# Mutating an antibody against the EFTs/EF1B dimerisation domain

A proline, set between a histidine and a pair of glycines, marked a short loop at the end of a strand in the target, a translation elongation factor EFTs/EF1B dimerisation domain-containing protein. The binder was an antibody Fv, made of heavy-chain and light-chain variable domains.

Target sequence: MHKVIHTYTHPGGQVGVMVEASCETDFAGRTDVFGTFVHDVALQVAAMAPESVEKLMAQDYVKDGSRTIAGLLAAVKEELKEDCAITRFVRWYTVEETKV

Starting antibody: VH: QVQLPESGPRLVKPSETLSLTCSVSGESVSNVDYYWTWIRQHPGKGLEWIGNIDSLLVTQYSPSLKTRLTISIDTSKNQFYLRLNSATAADTAVYYCARGAYDLDYPPPDPLGIDVWGQGTTVTVSS VL: DIVMTQSPLSLPVTPGEPASISCRSSQSLLNINGNNLLDWYLQKPGQSPQLLIYLASSRDSGVPDRFSGSGSGTYFTLKISRVEAEDVGVYYCMQSFDLPWTFGQGTKVEIK

In silico complex, binder last:
Amino acid sequence: MHKVIHTYTHPGGQVGVMVEASCETDFAGRTDVFGTFVHDVALQVAAMAPESVEKLMAQDYVKDGSRTIAGLLAAVKEELKEDCAITRFVRWYTVEETKV
Amino acid sequence: QVQLPESGPRLVKPSETLSLTCSVSGESVSNVDYYWTWIRQHPGKGLEWIGNIDSLLVTQYSPSLKTRLTISIDTSKNQFYLRLNSATAADTAVYYCARGAYDLDYPPPDPLGIDVWGQGTTVTVSS
Amino acid sequence: DIVMTQSPLSLPVTPGEPASISCRSSQSLLNINGNNLLDWYLQKPGQSPQLLIYLASSRDSGVPDRFSGSGSGTYFTLKISRVEAEDVGVYYCMQSFDLPWTFGQGTKVEIK
């Protein structure tokens, strides 16, 4: 089991995301296919603020609404011939400070 | 294919609010790859950037206009808007709405230029 | 604010001649990604501006290869290898490195 953390900060610095993903081998984790997928997931989390990994997997992909995030993952697994997953994520956004 | 017509009143009285609409066709304002921007050109002068908004509703405003400025999106109408309060004669200009792209593959993401522009609309602030 | 200074401000040309426009910024436009956040725009008479070059040297889709951008840091150049009559208008550089985004004052290119 190989795990990676990918981070994304949206332009303007007001939204930030951290995504943890897994695959079976270190070699799969270094591929462009895997890296691009994890980055696309980070963009999806930033844009759609899913409440959980389960909800994230069911979302339509923001760059191509004909596909779900689960569908993108299935294509990655097929190309790499490995089991891969998104294990967890956080989404932070800046909040206005309340002085009262 | 992407088009960005501006619309709104051509004459605004001093102290009133300047309000413009950009109607976007051929692209969704919700597409995370793009930001939507307002730029103006004063009579006989060069270009001035006003501000941006993106699909996450993150705004960036020119500091000199920030206290009077609101940019917003309506995804159901596929439109974005400029609102500039307390108009003065200095706000007389041709106003453009436009689209730019981010390179979201690079951290931090870089803007890639403003590649689609509306035709522009002239707004005069006068008594 | 980052000040963008263009030279020359007026550039009369003969069709078939090369042309060169410079743009200086009051601060470096080179970011941590190694990109210079500098665009070039052309505003033809009576038209909206159109993007020519982004990231200092990348041509936008559909821009003829006679246009080229170069430079880094604080000094940038737009070159037209052979000026055509359709190239007349006002050329602007713009920085997107820091807020507010700012344009140069413009270079008017016209047929003499």

Every structure and effect described here came from computation, and none was confirmed by experiment. Residues were numbered sequentially along each chain, without a standard antibody scheme. The starting antibody could not be placed on the target with confidence.

## Heavy-chain P108H

Variant P108H, scored against the target, showed a large predicted gain in affinity. The antibody now had a credible position, with His108 of the CDR-H3 loop resting against target Thr9. Removing one of three consecutive prolines may have let the loop adopt a more suitable shape, although the histidine contact could also have helped. This became the best design so far.

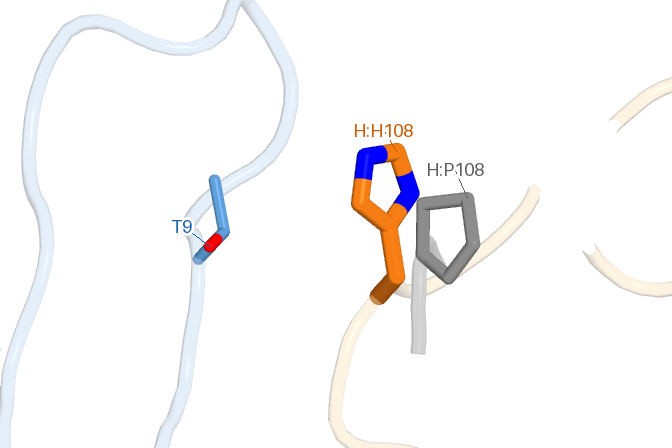
Heavy-chain P108H beside target Thr9, with the old side chain gray, the new one orange and target residues blue. Throughout, dashed lines are the polar contacts of just the one model drawn; only those that persist from model to model count as bonds in the text.

## Heavy-chain P107Q and P109E

Versus the best design so far, P107Q with P109E was predicted to bind far worse. Heavy-chain Pro107 had lain against target His6 and made a backbone-to-backbone hydrogen bond with Thr9, while Pro109 had nestled against target Tyr8 and Pro11. With both rings replaced by flexible polar side chains, no reliable complex emerged. Neither mutation was kept.

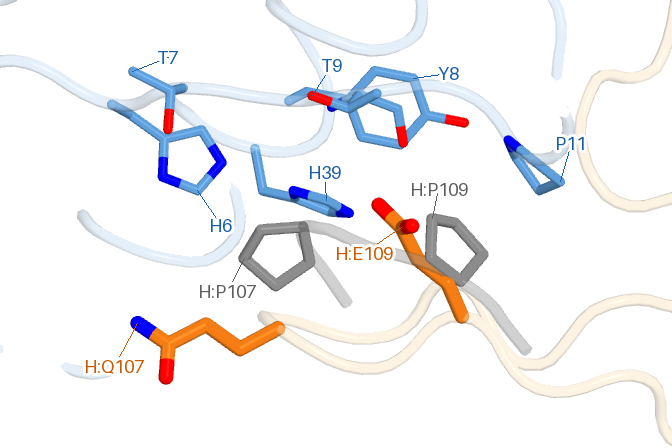
Heavy-chain P107Q and P109E with target His6, Tyr8, Thr9 and Pro11.

## Heavy-chain Y102L

With Y102L, affinity for the target was expected to decrease. In CDR-H3, both the old tyrosine and the new leucine met target Pro11, so no contact partner was lost. Aromatic rings stack well against proline, and a branched leucine may have been a poorer match. Tyr102 stayed.

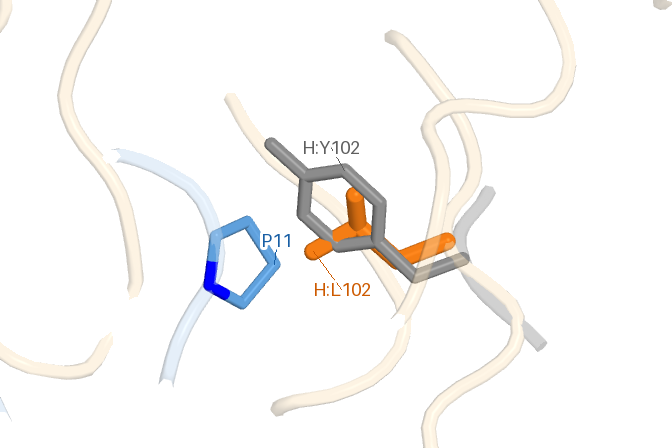
Heavy-chain Y102L beside target Pro11.

## Heavy-chain D33E and D54E

The variant with D33E and D54E bound the target much worse, by prediction. In CDR-H1, Glu33 lost the aspartate's faint contact with target Lys63. In CDR-H2, Glu54 still touched and hydrogen-bonded to target His10. However, heavy-chain Leu56 left target Ala46, and heavy-chain Val58 and Thr59 left target Gln14. The charges were unchanged, so the extra length may have displaced CDR-H2. Both aspartates were retained.

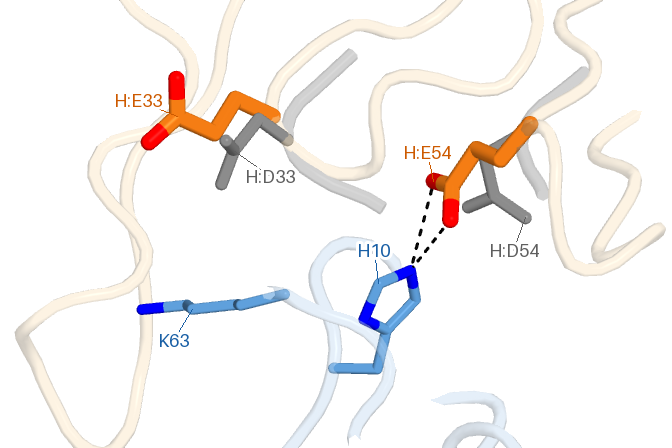
Heavy-chain D33E and D54E with target His10 and Lys63.

## Heavy-chain D105Y

Scoring D105Y against the target gave a predicted loss in affinity. Asp105 in CDR-H3 had formed a salt bridge with target Lys63, whereas the uncharged tyrosine only grazed target His39. A new contact between heavy-chain Leu56 and target Val15 apparently did not make up for the lost charge pair, and the mutation was dropped.

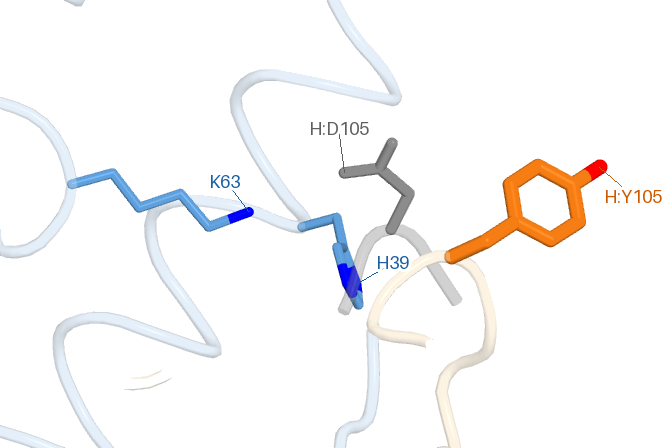
Heavy-chain D105Y with target His39 and Lys63.

## Heavy-chain D105Q, Y106F and P109M

Compared with the best design so far, D105Q, Y106F and P109M together gave far weaker predicted binding. They removed the charge facing target Lys63, the hydroxyl of a tyrosine that brushed target Tyr8 and His39, and the ring lying against Tyr8 and Pro11. The resulting complex was too uncertain to interpret, and the set was discarded.

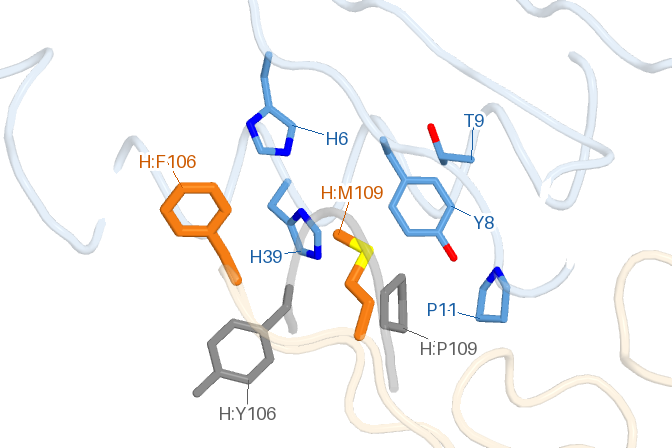
Heavy-chain Y106F and P109M with target Tyr8, Pro11 and His39.

## Heavy-chain P109M

With P109M alone, affinity was expected to fall sharply. Methionine reached target Tyr8 but not Pro11, and the antibody shifted. Heavy-chain Leu104 gained contact with target Pro11, and heavy-chain Tyr106 with target His6 and His39. Yet heavy-chain Pro107 and His108 both lost their hold on target Thr9. Pro109 remained in place, its rigid ring perhaps aligning these neighbours with the target strand.

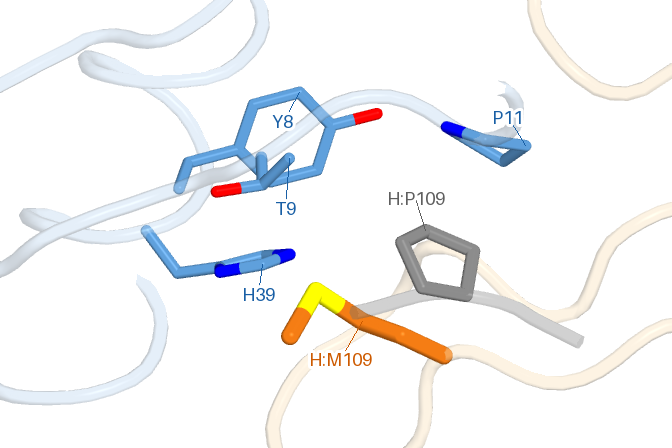
Heavy-chain P109M with target Tyr8, Thr9, Pro11 and His39.

## Heavy-chain P109Q

The P109Q variant also bound far worse in the model and was set aside. Like methionine, glutamine kept target Tyr8 and lost Pro11. Heavy-chain Leu104 and Tyr106 again settled against target Pro11 and His39, respectively, while the contacts with Thr9 disappeared. Such similar behaviour from a polar and a nonpolar side chain suggested that the missing proline was the problem.

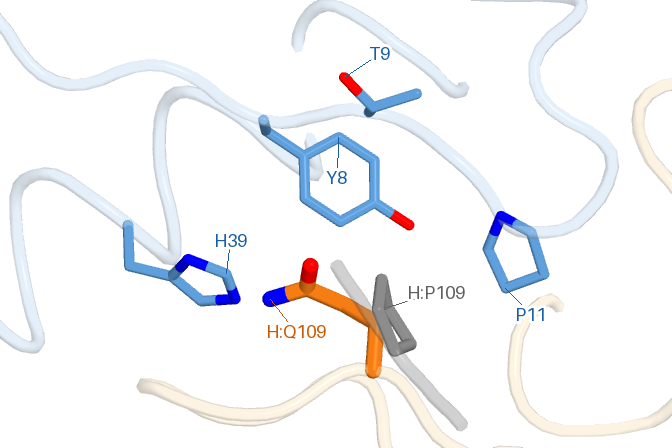
Heavy-chain P109Q with target Tyr8, Thr9, Pro11 and His39.

## Heavy-chain S55Y, Q60T and L112Y

The combination of S55Y, Q60T and L112Y scored as a large loss in predicted affinity. In CDR-H2, Tyr55 gained only a glancing contact with target Val62, and the shorter Thr60 no longer reached target Gly12. Heavy-chain Thr59 also lost its backbone hydrogen bond to target Gln14. Position 112 in CDR-H3 engaged the target in neither form. A loosened CDR-H2 was a plausible cause, and none of the three was adopted.

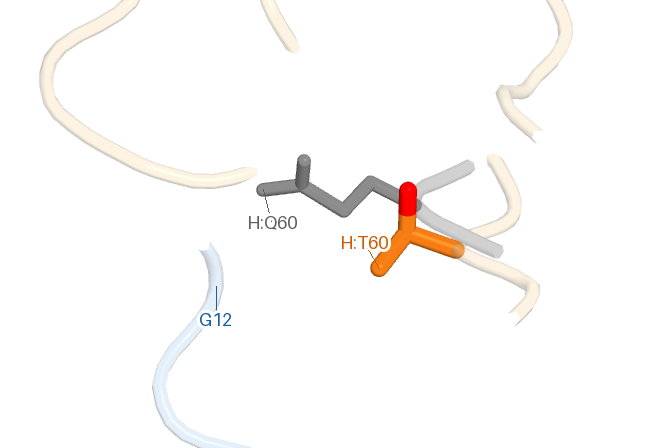
Heavy-chain Q60T beside target Gly12.

## Heavy-chain Y35F and Y106K

Against the best design so far, Y35F with Y106K was predicted to bind better. Position 35 in CDR-H1 had no lasting target contact before or after, and Lys106 in CDR-H3 skimmed target Tyr8 and His39 just as the tyrosine had. The contacts therefore did not explain the gain. Both mutations were carried forward.

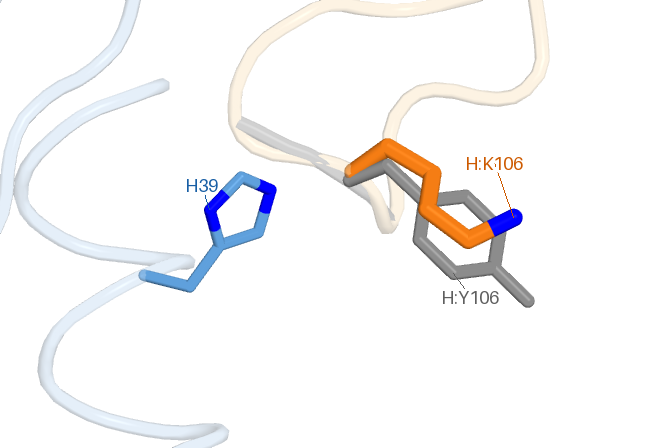
Heavy-chain Y106K beside target His39.

## Heavy-chain P109I

On introducing P109I, the expected affinity dropped steeply. Proline had fitted against target Tyr8 and Pro11, but with isoleucine the antibody had no dependable placement. Isoleucine is hydrophobic but lacks the ring that restrains the backbone, so a greasy side chain alone seemed insufficient. Proline was kept.

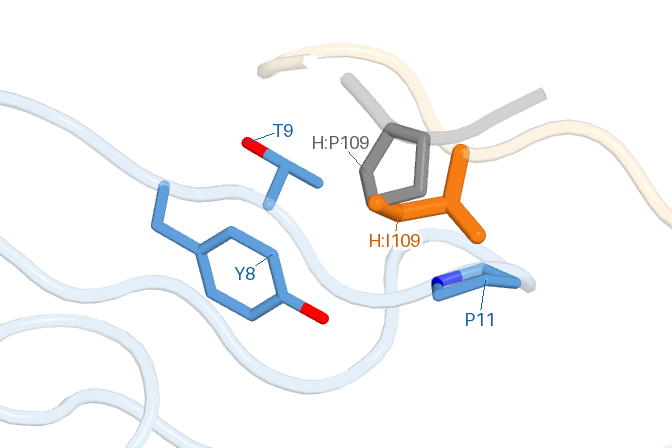
Heavy-chain P109I with target Tyr8, Thr9 and Pro11.

## Heavy-chain D54S, Q60F and L104Q

The design carrying D54S, Q60F and L104Q was computed to bind much worse. Heavy-chain Asp54 had hydrogen-bonded to target His10, and Gln60 had touched target Gly12. Leu104 in CDR-H3 had leaned on target Leu43 and Lys63, with a backbone hydrogen bond to His39. Placing a polar amide beside Leu43 may have been costly, but no trustworthy structure was available to separate the effects. All three were rejected.

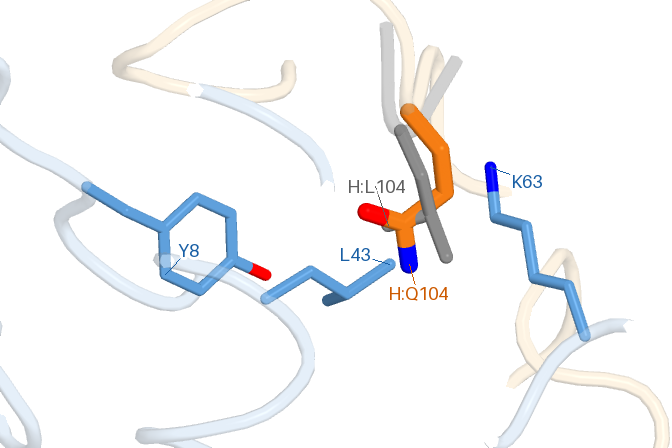
Heavy-chain L104Q with target Tyr8, Leu43 and Lys63.

## Heavy-chain D54N and Y102N

Variant D54N with Y102N registered a large predicted loss in affinity. Asn54 bonded to the backbone of target Pro11 instead of His10, while Asn102 still touched Pro11. Heavy-chain Val58, Thr59 and Leu104 lost target His10, Gln14 and Lys63, respectively, although Leu56 gained target Val15 and Leu104 gained Pro11. Losing the acid, the aromatic ring or both could have been responsible, and the pair was abandoned.

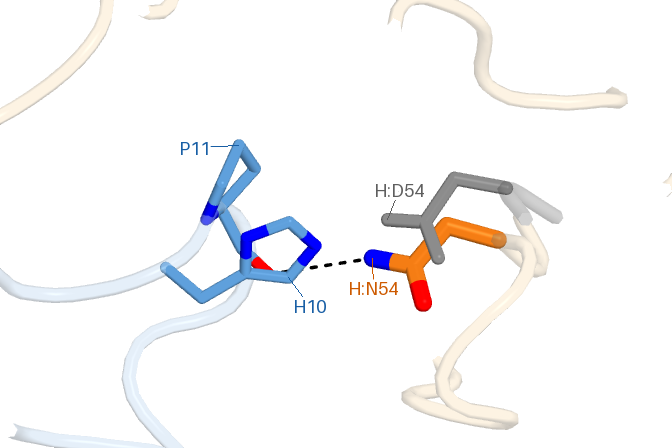
Heavy-chain D54N with target His10 and Pro11.

## Heavy-chain D54Y, D105S and P109I

Relative to the best design so far, D54Y, D105S and P109I yielded far poorer predicted binding. They replaced the partners of target His10, Lys63 and the Tyr8–Pro11 surface at once, leaving the antibody's position unresolved. P109I had done similar damage alone, so this discarded design said little about either aspartate.

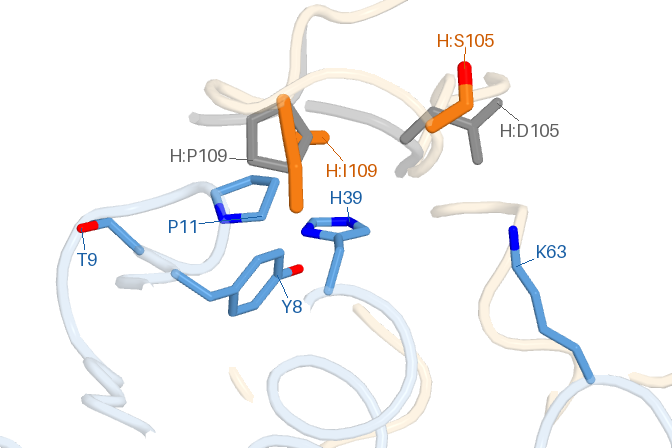
Heavy-chain D105S and P109I, laid onto the earlier design's pose, with target Tyr8, Pro11 and Lys63.

## Heavy-chain P111I with light-chain F97Y and L99T

With heavy-chain P111I and light-chain F97Y and L99T, affinity was expected to increase. None of these CDR-H3 and CDR-L3 positions held a persistent target contact before or after. Instead, heavy-chain Leu104 exchanged target Lys63 for Pro11, and heavy-chain Lys106 gained a backbone hydrogen bond to target His39. The mutations may have indirectly reseated CDR-H3, though none could be credited alone. This became the best design so far.

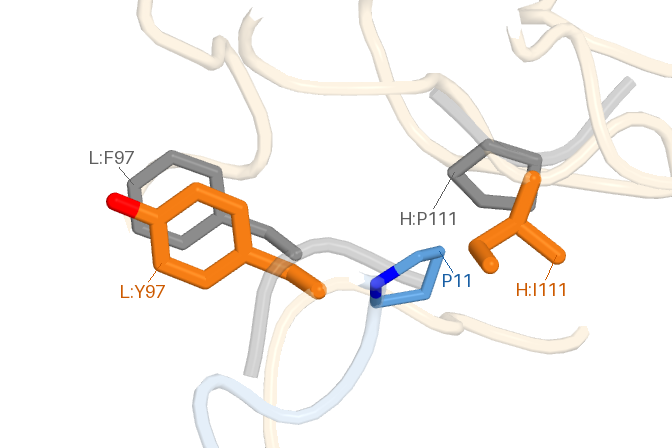
Heavy-chain P111I and light-chain F97Y with target Pro11.

## Heavy-chain V58Q, T59L and P107T

The variant with V58Q, T59L and P107T bound far worse, according to the prediction. Heavy-chain Val58 had rested against target His10 and Gln14. Gln58 left His10, touched Gly12 and Gln14, and hydrogen-bonded to Gln14 and the Pro11 backbone. Leu59 preserved the backbone bond to target Gln14. Thr107 kept the bond to target Thr9 and added one to the Thr7 backbone, but heavy-chain Lys106 lost its bond to target His39. The new polar contacts may not have repaid the cost of shedding water or loosening the loop, and the set was not kept.

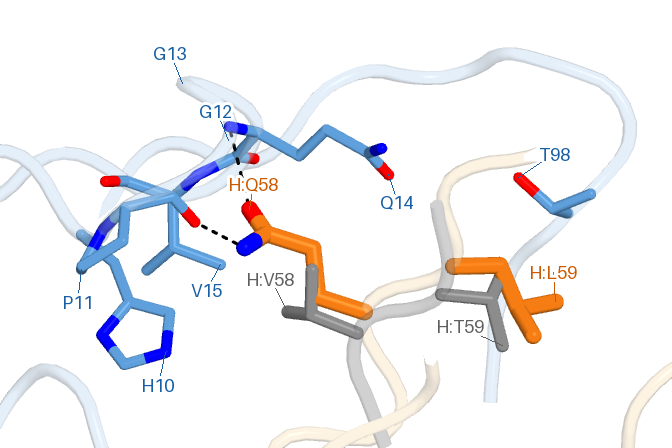
Heavy-chain V58Q and T59L with target His10, Pro11, Gly12 and Gln14.

## Heavy-chain P109T

Scored against the target, P109T brought a large predicted loss in affinity. Threonine held target Pro11 but lost Tyr8, the reverse of methionine and glutamine. Heavy-chain Lys106 lost its bond to target His39, while heavy-chain Val32 picked up target Val62. Even this compact side chain apparently could not reproduce proline's shape, and it was rejected.

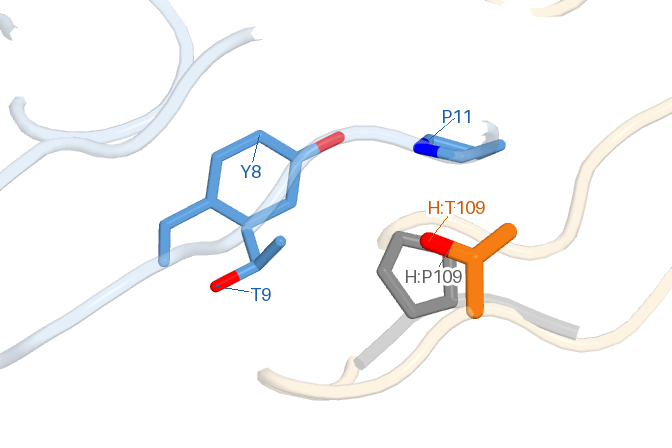
Heavy-chain P109T with target Tyr8, Thr9 and Pro11.

## The resulting antibody

The best design overall combined heavy-chain Y35F, Y106K, P108H and P111I with light-chain F97Y and L99T. It had a confidently modelled interface and far better predicted binding than the start.

Final antibody: VH: QVQLPESGPRLVKPSETLSLTCSVSGESVSNVDYFWTWIRQHPGKGLEWIGNIDSLLVTQYSPSLKTRLTISIDTSKNQFYLRLNSATAADTAVYYCARGAYDLDKPHPDILGIDVWGQGTTVTVSS VL: DIVMTQSPLSLPVTPGEPASISCRSSQSLLNINGNNLLDWYLQKPGQSPQLLIYLASSRDSGVPDRFSGSGSGTYFTLKISRVEAEDVGVYYCMQSYDTPWTFGQGTKVEIK

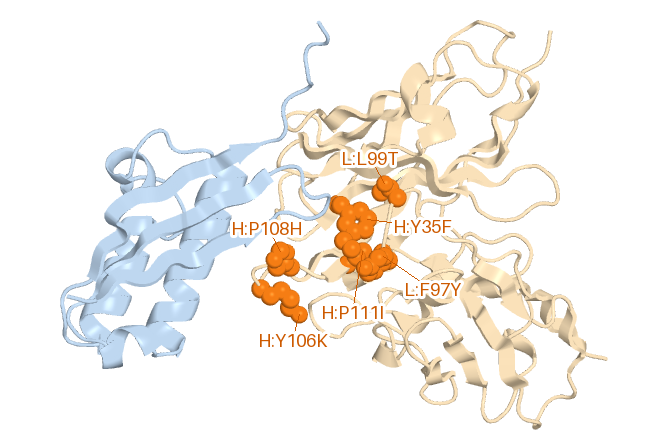
The whole final complex, with the target pale blue, the antibody pale orange and side chains that differ from the start as orange spheres.

## What this target wanted from a binder

The predictions favored an interface carried by the heavy chain and centred on target Pro11. In CDR-H3, the clearest preference was for proline at 109, against target Tyr8 and Pro11. An aromatic ring at 102 suited Pro11, and an acid at 105 suited target Lys63. The hydrophobic Leu104 lay against target Pro11 and Leu43, while backbone hydrogen bonds tied heavy-chain 104 and 106 to target His39, and Pro107 to target Thr9. Histidine was preferred over proline at 108, although its Thr9 contact was absent from the final model, hinting at a role in loop shape.

The other heavy-chain contacts were never tested singly. Asp54 hydrogen-bonded to target His10, the nonpolar Leu56 and Val58 covered His10 and nearby Ala46, Ala47 and Gln14, and the Thr59 backbone bonded to Gln14. Val32 and Asp33 flanked target Lys63, the aspartate forming a salt bridge.

The predictions argued against replacing heavy-chain Pro109, giving up the ring at 102 or the charge at 105, and disturbing CDR-H2 around target His10 and Gln14. They favored preserving those contacts while adjusting the residues that supported the loops.